Biochemist: The target is a DUF5085 family protein from Streptococcus.

Target sequence: MDYIVAQGVTNEDIFEARNIIRKRKYFHVSQMREELADFVMAVEKSGGHPAGPLVYSLNNVPQGGYMDIEFFLPLEEDDIEIEGMRFSSYFELTNVIMASVDHDYENLTKEAYARLLWTLEQNHQNQNTPFYHVLTTEGDGRVTVLLGHAY

Starting minibinder: MTAKRFFAFRKGFFKHLFAGSKDEKKAEKFLKKLEKKLEELKKQGVSDEDQIQVAMEMIQKFFKALDQ

Modelled complex:
Amino acid sequence: MDYIVAQGVTNEDIFEARNIIRKRKYFHVSQMREELADFVMAVEKSGGHPAGPLVYSLNNVPQGGYMDIEFFLPLEEDDIEIEGMRFSSYFELTNVIMASVDHDYENLTKEAYARLLWTLEQNHQNQNTPFYHVLTTEGDGRVTVLLGHAY
Amino acid sequence: MTAKRFFAFRKGFFKHLFAGSKDEKKAEKFLKKLEKKLEELKKQGVSDEDQIQVAMEMIQKFFKALDQ
Repeated sequence: MDYIVAQGVTNEDIFEARNIIRKRKYFHVSQMREELADFVMAVEKSGGHPAGPLVYSLNNVPQGGYMDIEFFLPLEEDDIEIEGMRFSSYFELTNVIMASVDHDYENLTKEAYARLLWTLEQNHQNQNTPFYHVLTTEGDGRVTVLLGHAY
Repeated sequence: MTAKRFFAFRKGFFKHLFAGSKDEKKAEKFLKKLEKKLEELKKQGVSDEDQIQVAMEMIQKFFKALDQ
């Protein structure tokens, strides 16, 4: 039986990046804009140069709007240290499924989650990772939601 | 990283951050101002690294002004 995907869901063998600066933080959803901006600004002020898309993972099911978020940014630098952040030389997700959102982000991101979870269910799979959100580098504002999966 | 790629990253970032917010129009106006500034610096022969430094300062001021 072939792999079954919801409308707009695609799959890939791997998502990978190198030289990733990371920061994990717990905050209310109303602070998301400020926290994202602060992360990127802190990296750049420390001399980091983005080399790939900004990513964030949602690591909980929010209660009262509080989110456990990890920010990721691939850099050109392979030796940077930034206070309050962790550096990883390599990151990968294997067996990923994904769905893209380019407008109405609040509503359509929730729909993307539902389509990814439905896809797992149809293929008798379990969610192996949090939802990752990959912000395009193309300037169009597109966000790709990724989920790693396994049987 | 080139100043052109830096701007594309920030444009996508801003579109995501400000979509549907009260500040969406301000963010769009700022992005046009930033793009124009970077074009001027390129014509003056300013290096990509120095263009990016100017852009980062402008972005910092923009976010600071939004907190008022």

Structural biologist: All structures and binding outcomes here are computational predictions, and none has been measured.

Biochemist: The first candidate has serine in place of the binder's Lys15, which rests against target Asp140 and Gly141. What happens?

Structural biologist: Computed binding goes down. No reliable bound arrangement emerges, so there are no contacts to explain why.

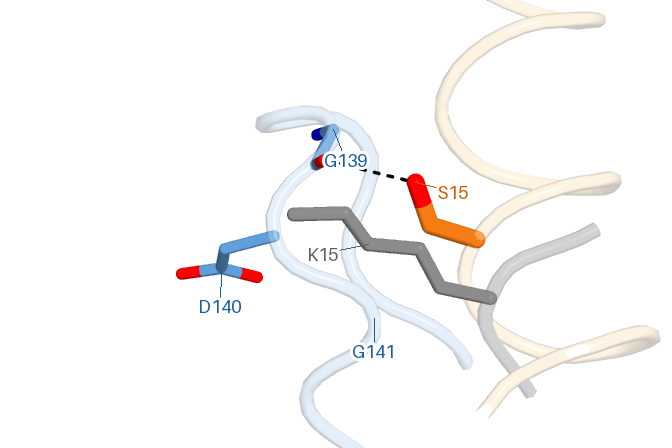
Serine (orange) in place of Lys15 (gray), with target Gly139, Asp140 and Gly141 (blue). These views use one predicted model apiece and draw its polar contacts as dashes; a bond that most other predictions lack is treated as absent in the text.

Biochemist: What about tyrosine in place of Phe9 with lysine in place of Gln60? Phe9 touches target Val40, Leu54 and Leu73, and Gln60 meets target Met41.

Structural biologist: Predicted binding is weaker. The binder's placement is uncertain, and neither edit can be blamed alone.

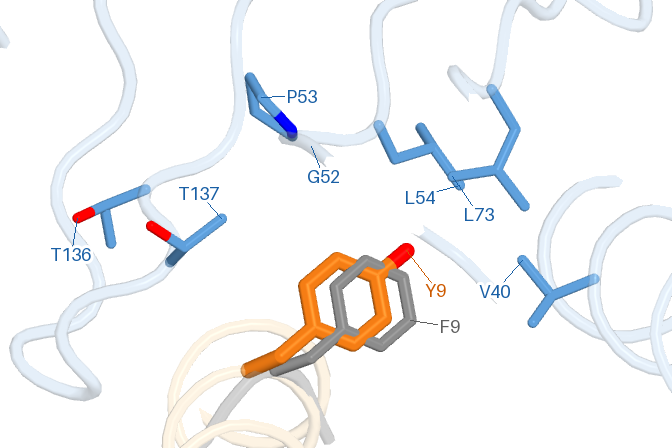
Tyrosine in place of Phe9, near target Val40, Leu54 and Leu73.

Biochemist: And just histidine in place of Gln60, beside target Met41?

Structural biologist: That lowers computed binding, leaving no dependable pose. Perhaps a ring fits there less well than glutamine's flexible chain.

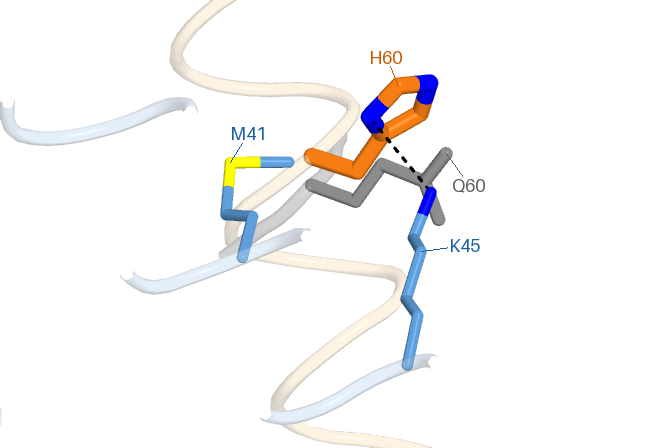
Histidine in place of Gln60, with target Met41 and Lys45.

Biochemist: Next come asparagine in place of Met1 and histidine in place of Met56. Met1 touches target His49 and Pro50 and makes a backbone hydrogen bond to Glu76, while Met56 lies against target Glu44.

Structural biologist: Computed binding falls, with no convincing placement. Both edits trade greasy side chains for polar ones, but their effects can't be separated.

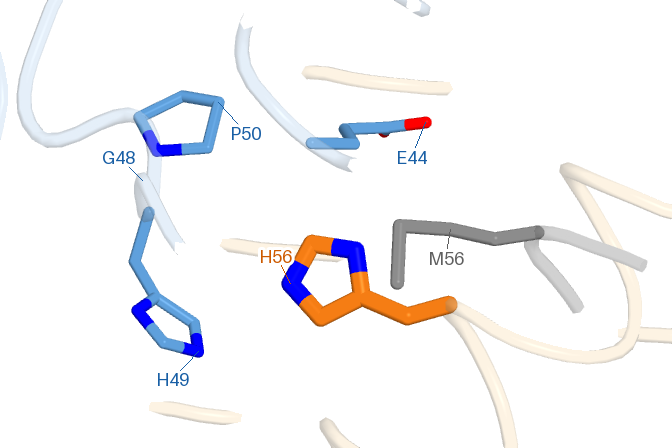
Histidine in place of Met56, near target Glu44, His49 and Pro50.

Biochemist: How about tyrosine in place of Ala19, a loop residue touching target Tyr105?

Structural biologist: Predicted binding is about the same, so the starting design remains the parent. Tyrosine spans target His103, Asp104 and Tyr105 and hydrogen-bonds to the Asp104 backbone, but the added contact brings no evident benefit.

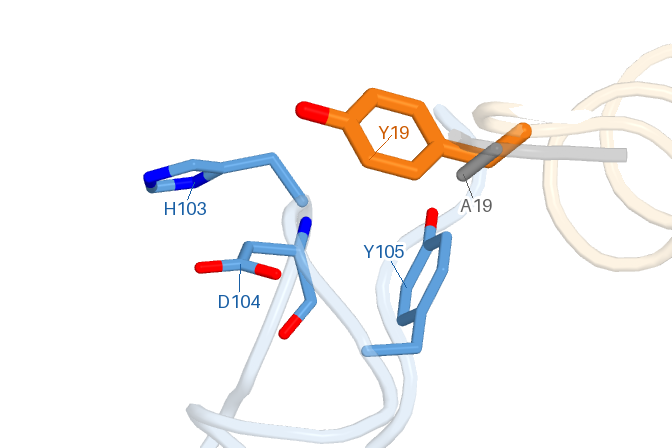
Tyrosine in place of Ala19, with target His103, Asp104 and Tyr105.

Biochemist: Back beside target Met41, what does arginine in place of Gln60 do?

Structural biologist: It weakens predicted binding and leaves the pose unresolved. A positive charge may be unwelcome near target Lys45, though that alone may not explain histidine.

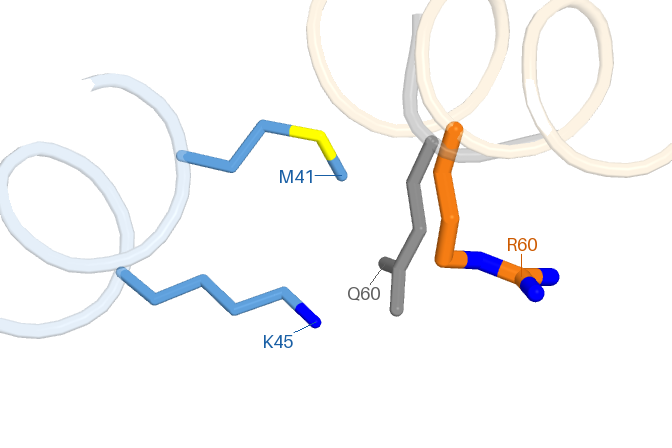
Arginine in place of Gln60, with target Met41 and Lys45.

Biochemist: Take isoleucine in place of Phe13, in the first helix. The ring contacts target Leu36, Ala37, Val40 and Leu54.

Structural biologist: Computed binding goes up sharply, and this candidate becomes the parent. Isoleucine keeps target Leu36 and Leu54, while binder Arg10 reaches target Val40 and binder Phe63 reaches target Arg33. A smaller hydrophobic residue may let the helices settle closer.

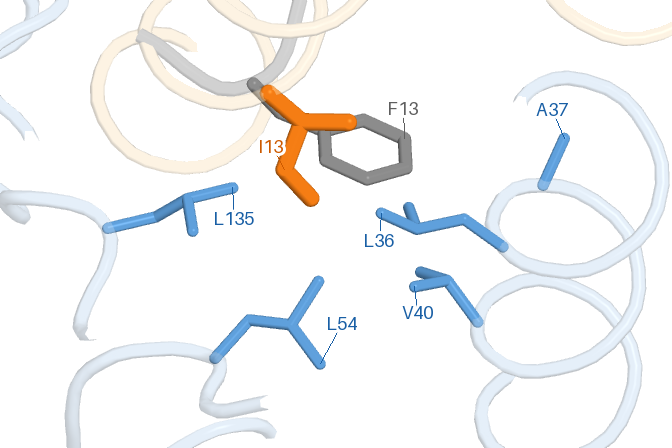
Isoleucine in place of Phe13, among target Leu36, Ala37, Val40 and Leu54.

Biochemist: What of proline in place of Lys15, in that same helix, against target Asp140 and Gly141?

Structural biologist: Predicted binding is much stronger, so proline is carried forward. It touches target Gly139, and binder His16 gains a hydrogen bond to the backbone of target Thr136. Binder Phe9 trades target Val40 and Leu54 for Thr137. Since serine didn't help, I suspect proline's rigid shape matters more than removing the charge.

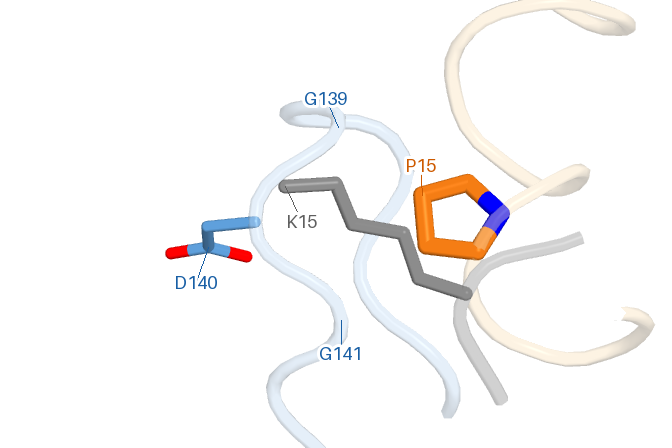
Proline in place of Lys15, with target Gly139, Asp140 and Gly141.

Biochemist: Now tyrosine in place of Leu17, which touches target Arg33 and Leu36 and makes a backbone hydrogen bond to that arginine?

Structural biologist: Computed binding drops steeply. Tyrosine touches both and adds target Ala37, but the hydrogen bond disappears. The larger ring may displace the backbone.

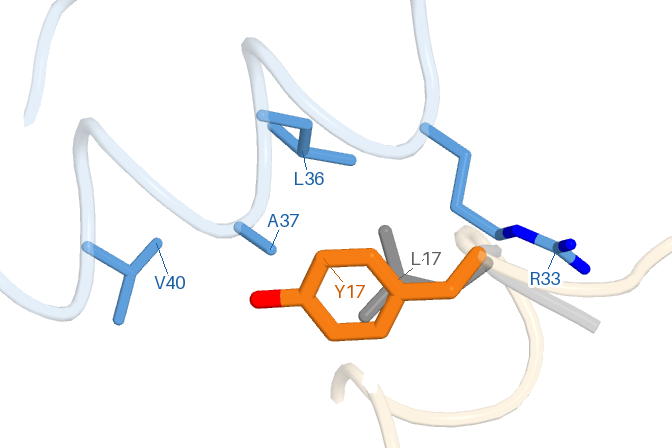
Tyrosine in place of Leu17, near target Arg33, Leu36 and Ala37.

Biochemist: Another candidate puts asparagine in place of Met1, glutamine in place of Leu17, phenylalanine in place of Ile59 and tyrosine in place of Asp67. In order, the old residues sit by target His49 and Pro50, Arg33 and Leu36, Met41, and the similarly charged Glu34.

Structural biologist: Predicted binding is far weaker. Asn1 has no lasting contact, Gln17 keeps the backbone bond but stops packing against target Arg33, and Phe59 only grazes target Met41. Tyr67 hydrogen-bonds to the backbone of target Glu34. Lost hydrophobic packing could be responsible, but no edit is isolated.

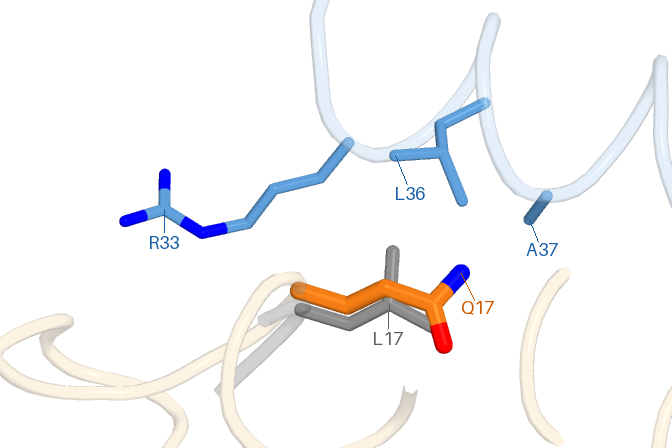
Glutamine in place of Leu17, with target Arg33, Leu36 and Ala37.

Biochemist: And histidine in place of Phe6, whose ring lies against target Glu44?

Structural biologist: Computed binding goes down a long way. Histidine finds no stable partner, and the binder sits differently, suggesting that phenylalanine helps position it.

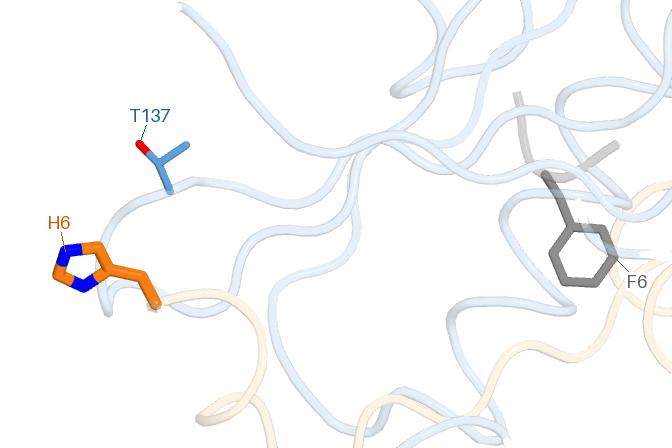
Histidine in place of Phe6, with the old binder overlaid on the new pose and target Thr137 drawn.

Biochemist: What about leucine in place of Phe9, which now touches target Pro50, Leu73 and Thr137?

Structural biologist: The loss in predicted binding is large. Leucine keeps the first two but misses Thr137, and binder His16 and Pro15 lose their links to target Thr136 and Gly139. An aromatic ring's reach probably helps seat the helix against that loop.

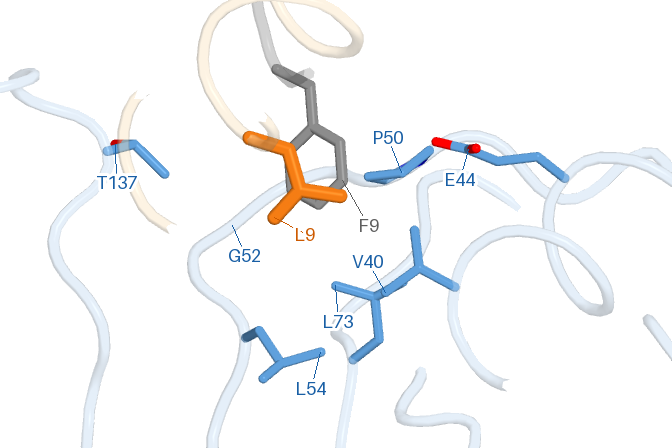
Leucine in place of Phe9, near target Pro50, Leu73 and Thr137.

Biochemist: How does methionine in place of Phe6 fare against target Glu44?

Structural biologist: Predicted binding is much weaker. Methionine still touches that glutamate, so the contacts don't explain it.

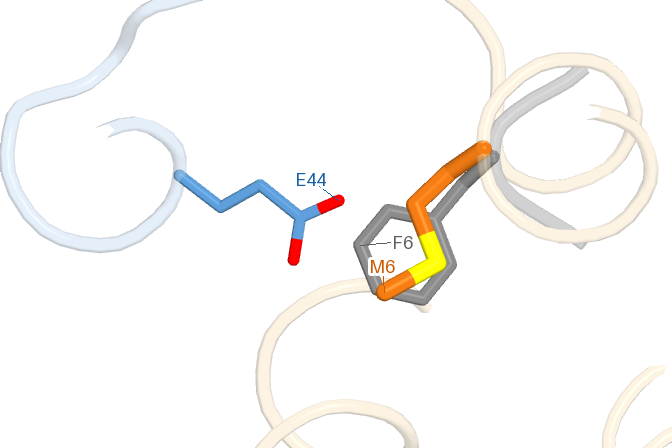
Methionine in place of Phe6, with target Glu44.

Biochemist: Consider arginine in place of Thr2 with tryptophan in place of Arg10. Thr2 has no regular partner, while Arg10 touches target Val40 and forms a salt bridge with Glu44.

Structural biologist: Computed binding goes up, and both edits join the parent. Arg2 hydrogen-bonds to target His49 and pairs with Glu76. Trp10 covers target Val40, Met41 and Glu44, hydrogen-bonding to the glutamate. The new charge pair, the broader packing or both could account for it.

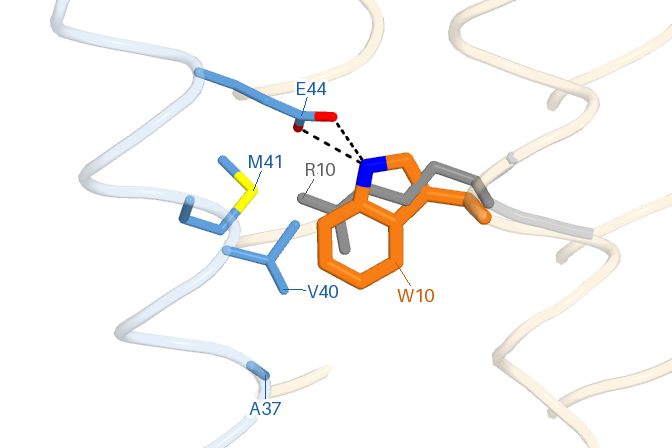
Tryptophan in place of Arg10, with target Val40, Met41 and Glu44.

Biochemist: And tryptophan in place of Phe6, also against target Glu44?

Structural biologist: Computed binding falls heavily. Trp6 hydrogen-bonds to that glutamate, but binder Trp10 stops packing against it, and Pro15 leaves target Gly139. The two tryptophans may compete for room.

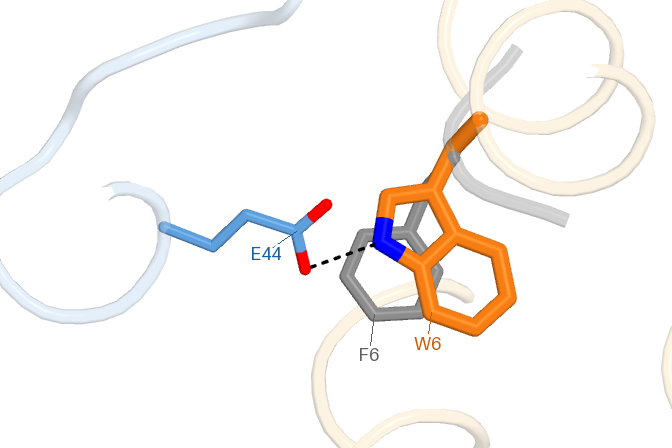
Tryptophan in place of Phe6, with target Glu44.

Biochemist: Suppose we have tyrosine in place of Phe9, lysine in place of Ala19, glutamate in place of Asp23 and leucine in place of Ile59. Phe9 touches target Val40, Pro50, Leu73 and Thr137, and Ala19 now lacks a consistent contact. Asp23 pairs with target Arg33, and Ile59 meets target Met41.

Structural biologist: Predicted binding is stronger, and all four are kept. Tyr9 loses target Val40 but hydrogen-bonds to the backbones of Gly52 and Leu54. Lys19 bonds to the backbones of target Asp102 and Asp140 and touches Tyr105. Glu23 preserves the salt bridge, while Leu59 only brushes target Met41. The new hydrogen bonds plausibly help, though no single edit earns the credit. Tyr9 appeared earlier with the opposite outcome, but alongside Lys60 and on another parent.

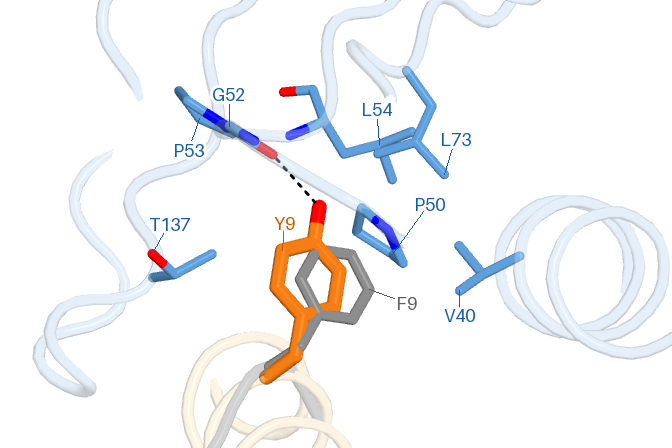
Tyrosine in place of Phe9, among target Pro50, Gly52, Leu54, Leu73 and Thr137.

Biochemist: Which design comes out best overall?

Structural biologist: That candidate, with predicted binding far stronger than at the start.

Its sequence: MRAKRFFAYWKGIFPHLFKGSKEEKKAEKFLKKLEKKLEELKKQGVSDEDQIQVAMEMLQKFFKALDQ

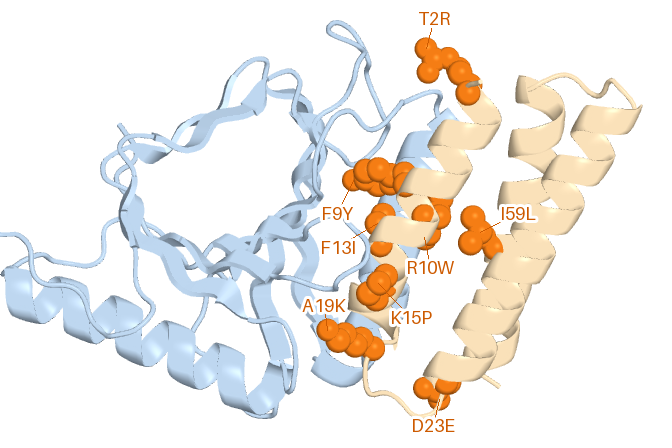
The final complex, with the target pale blue, the binder pale orange and side chains that differ from the start as orange spheres.

Biochemist: So what does this target want from a binder?

Structural biologist: The predictions favor an interface carried by the binder's first helix. They prefer phenylalanine at 6 against target Glu44, an aromatic ring at 9 reaching target Thr137, compact isoleucine at 13 by target Val40, proline at 15 against target Gly139, and leucine at 17 against target Arg33 and Leu36. Binder His16, never edited, bonds to the backbone of target Thr136.

Arg2 with Trp10 is favored as a pair, adding a salt bridge and a broad ring. Tyr9 and Lys19, which donate hydrogen bonds to the target's backbone, are favored within a group that keeps an acid at 23 facing target Arg33.

The predictions argue against histidine, methionine or tryptophan at 6, leucine at 9, serine at 15, tyrosine at 17, and histidine or arginine at 60. Side chains that fit their site appear to matter more than simply adding contacts.